# Side-chain swaps in a minibinder against a TonB-dependent receptor plug domain-containing protein

The starting design was a helical minibinder of 92 residues, set against a TonB-dependent receptor plug domain-containing protein from Bacteroidota. Every structure and binding outcome described here was computed rather than measured.

Target sequence: MRTPVIITVCLLMALPAFSQTRVVKGKITAFNRYPVQNVEVASKKTKSAVMTDSLGPFELVCSEKDVIVIKTKGFDPFDKRVTPTDDYVSANLIFKDSKNNREIVTGLGYIKPDQLSYALAHLADENNDFCNYSDIFTLLRTNFPELQQTGGTGGAAQGVYVRGQKSMSSNANNEAVYEVDGMIVKDISFVIPCNIASIKIMKSGGTTVYGTQAVNGVIIIKTKGH

Starting design: MSEEERKREELDEELFDEVMYEMKSLGQFLFQLEQDPYDDDDLEDLLEEWEKIEKLFKKYEGKLSPEYRERLKRYMEKLYERIERFIEKYGQ

This is the structural model for those sequences.
């Protein structure tokens, strides 16, 4: 009588010492534009899962530190780590374009047929997961193998270069020209990956706007909302 | 291309894509761990996901054509090396 009740209470108090849970909100899109519905969003730590609908947003029970997982036929897998300061996740799924996958994603209602047709014709460069990167240089290194990056530690400028565009001059600045939302800039370290809609690499200077520096290639960045 | 060759290629691609899908998922998880503070539970989860990939590869190994099997092995070796480097840094 005496000890069983006390032991039970102590065991219950010890068991709730698992990590605290909280709600993380978010949305799932394709091509930075279309809500993806009827997909499962799950937490690795809590094992909670929800399904998205045509309204867009989701709410998921997560641990303070957790990983949100989205595995959906026709799209690449999406994993996003969340920490106590992250209360919102914007997931843009990469569509794996093939005839079979076009039929799967529209037939299962993940995206509407007319939306997919428009996106493939006009939004191909927004088929990316840039929001999963913490910095622009890691994003460029991972997603654009035609670029080379050199460390600027020790006083040398950080350089991003288009392969095959280097001058043989020892004095030449072979760094590519950067354009962000139509403005030529010298430094892109301020660009937040999650704000990027698309990136385009031009190997040759195309216009007088870019000037002679464009001989080294141009990196064109468009942010969301532009 | 014969009907049987087409079906063989489709099976190879399907099995290859299944293993690669899990490998991409683990690569994304590892990428997240490399960018943010992590703990021992995250390392345990990482190793569990790798074990699942190994089991899935073993399941499909004998069903894959040699070309697809060898391609998967190369990708798995690259991912394993990346995991080893990450764990080595964590152990310091």
């Amino acid at each position: 009588m005496r000890t069983p009740v006390i032991i039970t209470v102590c065991l219950l108090m010890a068991l709730p010492a698992f990590s605290q849970t909280r709600v993380v909100k978010g949305k799932i899109t394709a091509f930075n534009r279309y809500p993806v519905q009827n997909v499962e969003v799950a937490s690795k730590k809590t094992k909670s899962a929800v399904m998205t609908d045509s309204l867009g947003p989701f709410e998921l029970v997560c641990s303070e530190k957790d990983v949100i997982v989205i595995k959906t036929k026709g799209f690449d897998p999406f994993d996003k780590r969340v920490t106590p300061t992250d209360d919102y996740v914007s997931a843009n799924l990469i569509f794996k374009d093939s005839k079979n996958n076009r039929e799967i994603v529209t037939g299962l209602g993940y995206i509407k047929p007319d939306q997919l047709s428009y996106a493939l014709a006009h939004l191909a460069d927004e088929n990316n997961d840039f929001c999963n990167y913490s910095d622009i240089f890691t994003l460029l290194r991972t997603n654009f193998p035609e670029l080379q990056q050199t460390g600027g530690t020790g006083g040398a400028a950080q350089g991003v270069y288009v392969r095959g565009q280097k001058s043989m001059s020892s004095n030449a600045n072979n760094e590519a020209v950067y354009e962000v939302d139509g403005m030529i800039v010298k430094d892109i370290s301020f660009v937040i990956p999650c704000n990027i809609a698309s990136i385009k690499i031009m190997k040759s200077g195309g216009t007088t706007v870019y000037g002679t520096q464009a001989v080294n290639g141009v990196i064109i960045i468009k942010t969301k909302g532009h | 291309m014969s009907e049987e060759e087409r079906k063989r290629e489709e099976l190879d691609e399907e099995l290859f894509d299944e293993v690669m899908y899990e490998m991409k998922s683990l690569g994304q998880f590892l990428f997240q761990l490399e960018q943010d503070p992590y703990d021992d539970d995250d390392l345990e989860d990482l190793l569990e996901e790798w074990e699942k990939i190994e089991k899935l590869f073993k399941k499909y190994e004998g069903k894959l054509s040699p070309e697809y099997r060898e391609r998967l092995k190369r990708y798995m070796e690259k991912l394993y090396e990346r995991i080893e480097r990450f764990i080595e840094k964590y152990g310091q």

Binder helix 1 made most of the contacts. Its Y21, K24 and S25 gathered around target P77, while E22 paired with target K71. Farther along, binder F29 rested on target V67, Q32 and L33 lay against target R81, and F31 and Q35 reached the target segment from N132 to T138. On helix 2, binder D42, D45 and E49 formed salt bridges with target R81, K45 and K44, respectively.

Each step altered the baseline, meaning the best design up to that point.

## K7R

The K7R variant's predicted affinity was about the same as the baseline's. Neither lysine nor arginine made steady contact with the target from this early position in helix 1, and the swap kept the positive charge. It was not retained.

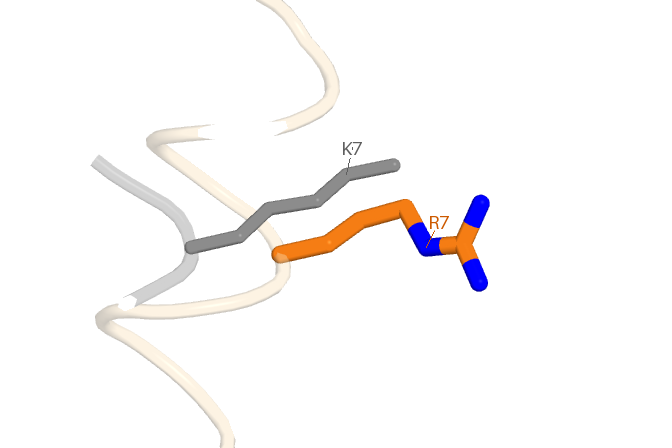
K7R, with no target residue near enough to draw; close-ups show old side chains in gray, new ones in orange and target residues in blue. Here and below, any dashes link polar atoms that lie close in one sampled model; the text follows the consensus of the predictions, so the two can differ.

## Y21N and Y38R

The variant with Y21N and Y38R showed poorer predicted binding and was dropped. Binder Y21 had packed against target K71 and P77 and hydrogen-bonded to the T72 backbone, whereas Y38, in a loop, only grazed target R81. The variant could not be placed reliably. Losing the ring at 21 or bringing positive charge near R81 could each have hurt, but the effects were not separable.

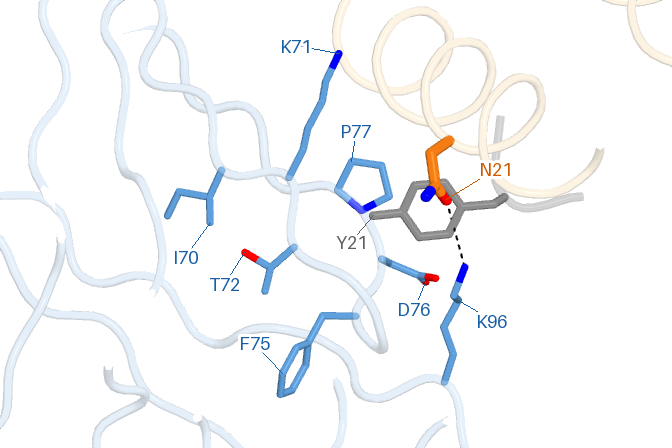
Y21N with target K71, T72, D76 and P77.

## Q35L

The Q35L variant was predicted to bind less avidly than the baseline and was set aside. On helix 1, Q35 had hydrogen-bonded to target S134 and to the backbone of N132 and S134. Leucine's side chain cannot make such bonds, which may explain why no dependable binding arrangement emerged.

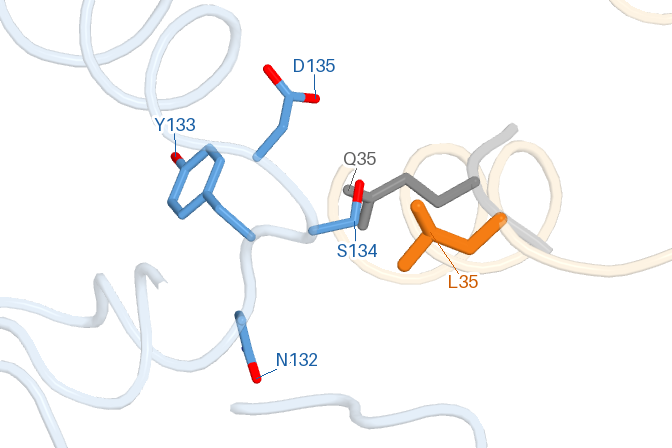
Q35L, laid onto the earlier design's pose, with target N132, Y133, S134 and D135.

## F29L

With F29L, predicted binding improved, and the variant became the baseline. Phenylalanine had packed against target V67, which the smaller leucine only brushed. The binder shifted: its Q32 traded a hydrogen bond to the target N132 backbone for one to the D79 backbone, its F31 left target T138, and its K52 approached the like-charged target K71. These mixed changes did not clearly explain the gain, although less bulk may have let helix 1 settle better.

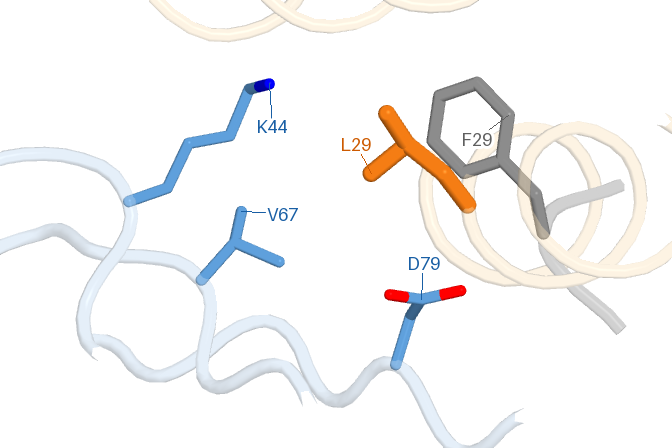
F29L with target K44, V67 and D79.

## S25D

The S25D variant's computed affinity was lower than the baseline's, so serine stayed. From helix 1, S25 had packed on target P77 and hydrogen-bonded to D79. Aspartate kept the P77 contact and gained a salt bridge with target K71, but it put negative charge beside D79, and the binder moved. Replacing a hydrogen bond with repulsion probably outweighed the new pairing.

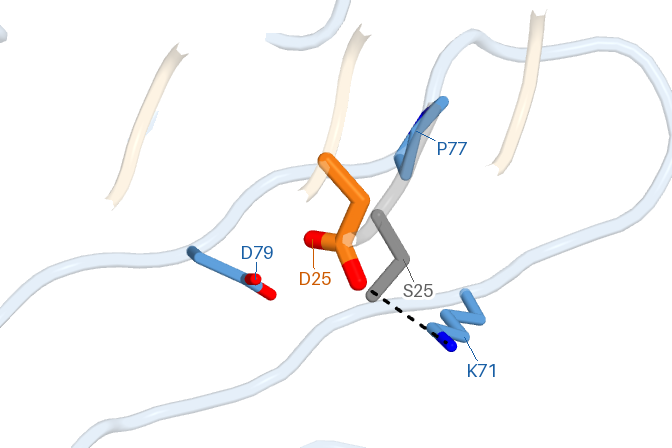
S25D with target K71, P77 and D79.

## Y21W

The Y21W variant showed weaker modelled binding and was rejected. In this baseline, tyrosine lay against target K71, D76 and P77. Tryptophan packed on K71, T72 and P77 but lost the D76 contact and the hydrogen bond to the T72 backbone, while binder F31 regained target T138. The larger ring system may have fitted this loop less well.

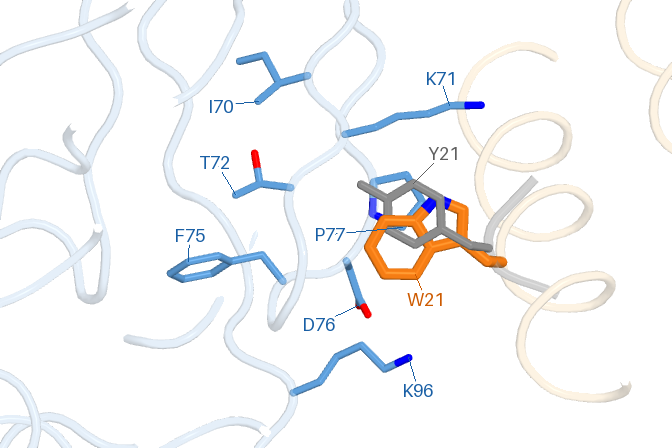
Y21W with target K71, T72, D76 and P77.

## Y21W and E48L

The variant combining Y21W and E48L was expected to bind far less avidly than the baseline and was discarded. The binder shifted, and tryptophan, still against target K71 and P77, hydrogen-bonded to the F75 backbone. On helix 2, E48 had only skimmed target K44, and leucine made no steady contact. Because the loss exceeded that of Y21W alone, E48L probably contributed, perhaps by removing negative charge near the lysine.

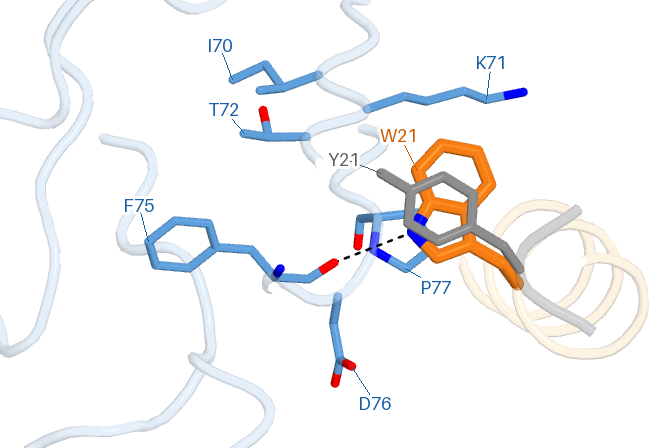
Y21W with target K71, F75, D76 and P77.

## Y21F

With Y21F, predicted binding held steady, and the baseline kept its tyrosine. Phenylalanine preserved the packing on target K71 and P77 without the D76 contact or the bond to T72, and binder F31 again met target T138. The hydroxyl therefore seemed dispensable, suggesting that tryptophan had suffered more from its size or shape than from the missing bond.

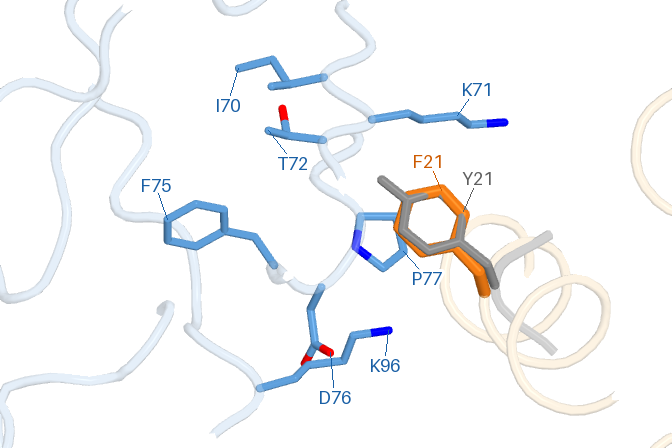
Y21F with target K71, T72, D76 and P77.

## Q32H

The Q32H variant's predicted affinity was much lower, and the swap was dropped. From helix 1, glutamine had hydrogen-bonded to the backbone of target D79 and R81 and packed on K80 and R81. Histidine kept only the R81 packing, its shorter, stiffer side chain apparently unable to replace the amide. The binder shifted, and although its K24 found target D129 and N143, its Y21 and Q28 lost their bonds to the target backbone.

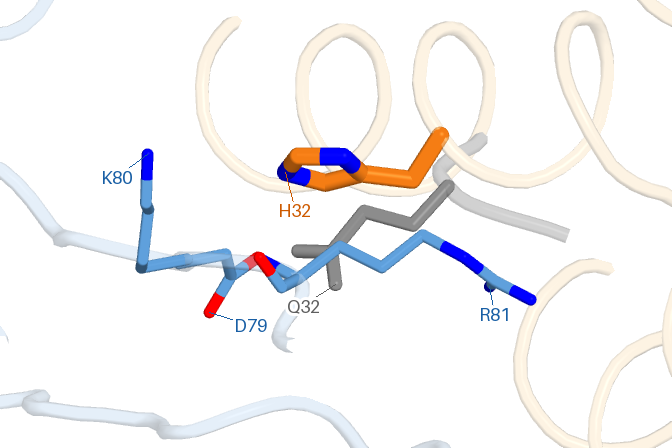
Q32H with target D79, K80 and R81.

## D41E

The D41E variant showed better predicted binding and became the baseline. On helix 2, D41 had reached target K45 through a backbone hydrogen bond, whereas glutamate formed a salt bridge with it. The extra methylene plausibly brought the carboxylate within reach of the lysine.

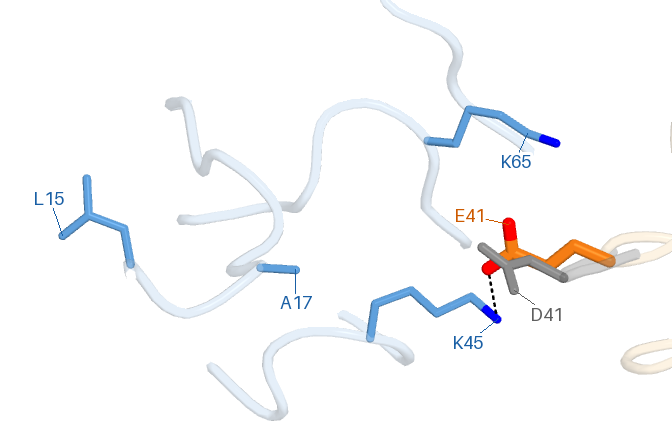
D41E with target K45 and K65.

## Y21L and L33Q

The variant with Y21L and L33Q was predicted to bind far less avidly and was rejected. Leucine at 21 kept target D76 and P77 but lost K71 and T72. Later in helix 1, glutamine scarcely met target R81, on which L33 had packed. The binder shifted, its Q35 lost its bonds to the target backbone, and its D42 parted from target K65. Both swaps thinned the packing, so neither could be blamed alone.

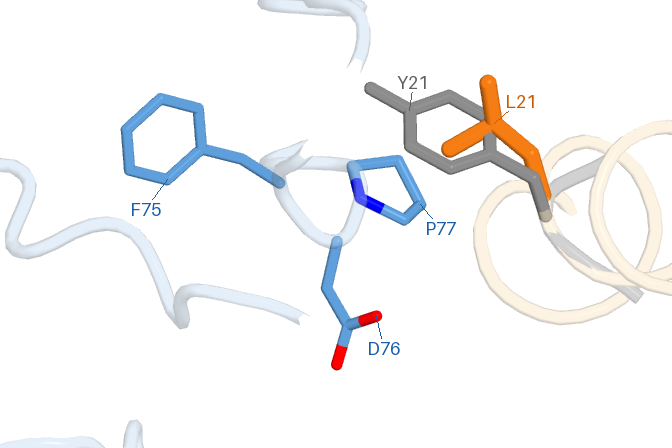
Y21L, with the old binder laid onto the new pose, beside target F75, D76 and P77.

## R82K

With R82K, computed binding stayed level, and the baseline was unchanged. This helix 3 position made no steady target contact with either basic side chain.

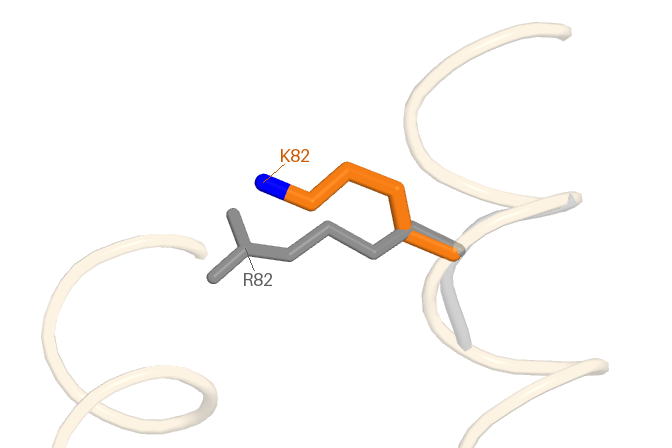
R82K, with the old binder laid onto the new pose and no target residue near enough to draw.

## K24W

The K24W variant's modelled affinity was far below the baseline's, so lysine stayed. It had packed on target D76 and P77 and formed a salt bridge with D76, while tryptophan kept only P77. Binder Q32 gained contact with target N132, but Y21 lost its bond to target T72 and S25 came off target P77. The bulky neutral ring probably both removed a useful charge pair and disturbed its neighbors.

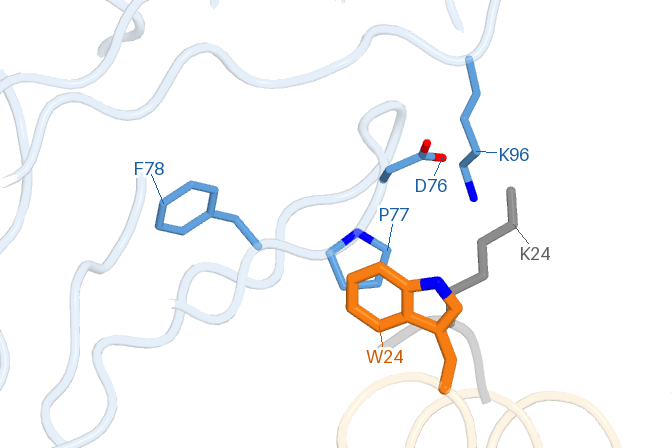
K24W with target D76, P77, F78 and K96.

## L29M

The L29M variant showed much poorer predicted binding and was discarded. In this baseline, leucine packed against target V67 and D79. Methionine left both and only grazed target K44. Together with the F29L result, this suggested that the site suited a compact, branched side chain better than a ring or a long flexible one.

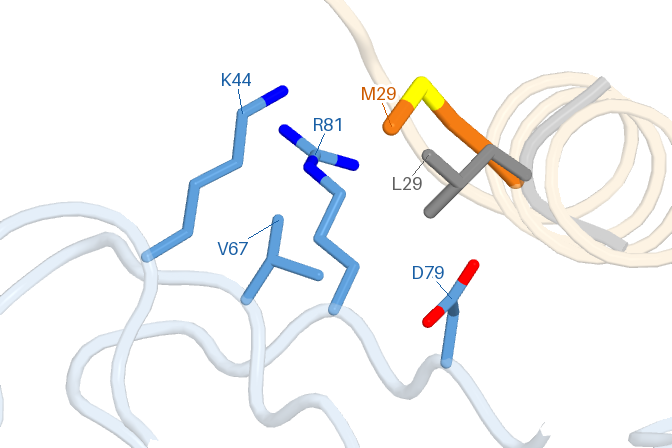
L29M with target K44, V67, D79 and R81.

## S25D on the later baseline

Repeated with E41 present, S25D was expected to bind far less avidly than the baseline and was again dropped. Aspartate once more paired with target K71 while replacing the hydrogen bond to D79 with a like-charge approach. Binder Q35 also lost its bond to the target N132 backbone. The recurrence supported repulsion from D79 as a cause.

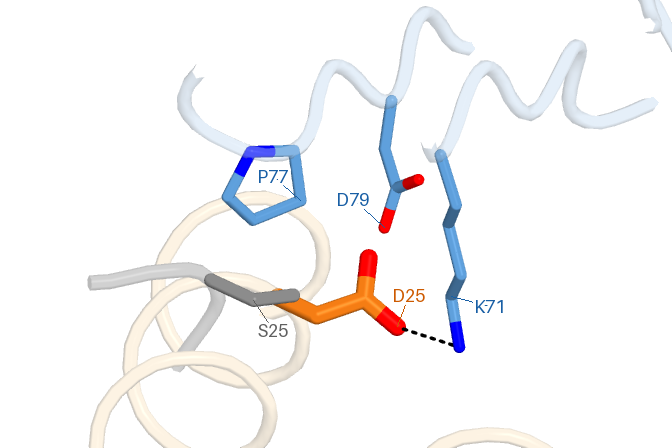
S25D with target K71, P77 and D79.

## D42P

With D42P, predicted binding deteriorated sharply, and the swap was rejected. Aspartate had formed salt bridges with target K65 and R81, whereas proline made no steady contact. Binder D36 took up a salt bridge with R81, but P37 lost its backbone bond to that residue, and Q35 lost its bonds to the target backbone. Besides removing the charge, proline may have distorted helix 2.

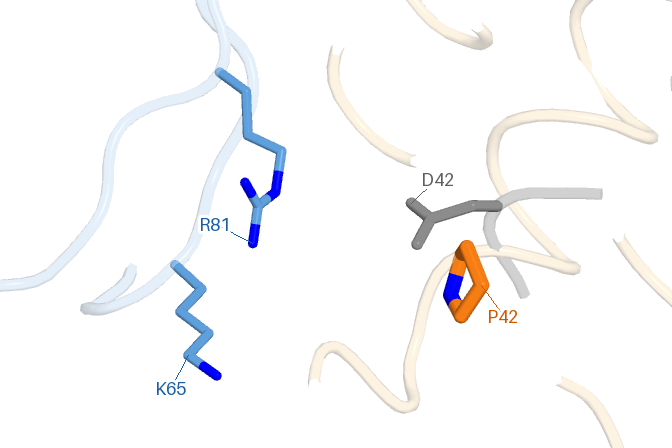
D42P with target K65 and R81.

## D42E and E49D

The variant with D42E and E49D had a higher predicted affinity and became the baseline. On helix 2, E42 kept the salt bridge with target R81 but not K65, and the shorter D49 still paired with target K44. The contacts gave no clear reason for the gain, and neither swap was tested alone.

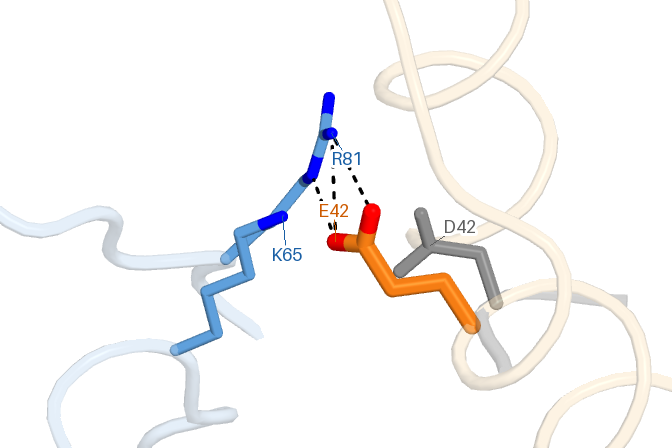
D42E with target K65 and R81.

## The final design and what the predictions favor

The best design carried F29L, D41E, D42E and E49D. It was predicted to bind far better than the starting design, with a confidently modelled interface.

Final design: MSEEERKREELDEELFDEVMYEMKSLGQLLFQLEQDPYDDEELEDLLEDWEKIEKLFKKYEGKLSPEYRERLKRYMEKLYERIERFIEKYGQ

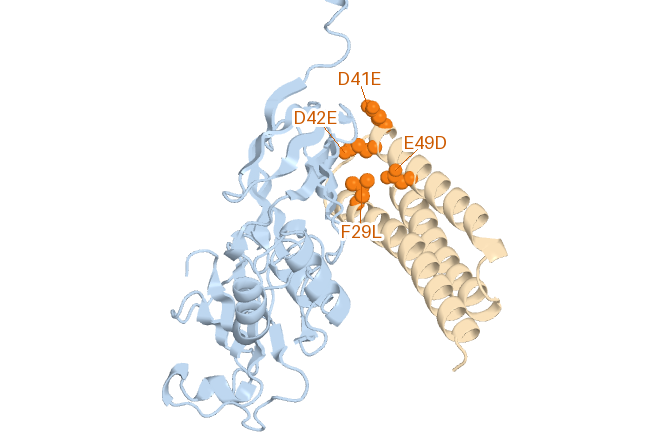
The final complex, with the target in pale blue, the binder in pale orange and side chains that differ from the start as orange spheres.

Along binder helix 1, the predictions favored tyrosine or phenylalanine at 21 against target K71 and P77, lysine at 24 beside target D76, and a small neutral hydrogen-bond donor at 25 beside target D79. They preferred leucine at 29 against target V67, and glutamines at 32 and 35, whose amides bonded to the target backbone at D79 and R81 and at N132 and S134, respectively.

The target's basic patch was met by acidic binder residues: D39 with K65, E41 and D45 with K45, E42 with R81, and D49 with K44. Length appeared to matter as well as charge, most clearly at 41.

The predictions argued against tryptophan at 21 or 24, aspartate at 25, methionine at 29, histidine at 32, leucine at 35 and proline at 42. Conservative swaps away from the interface offered no predicted gain.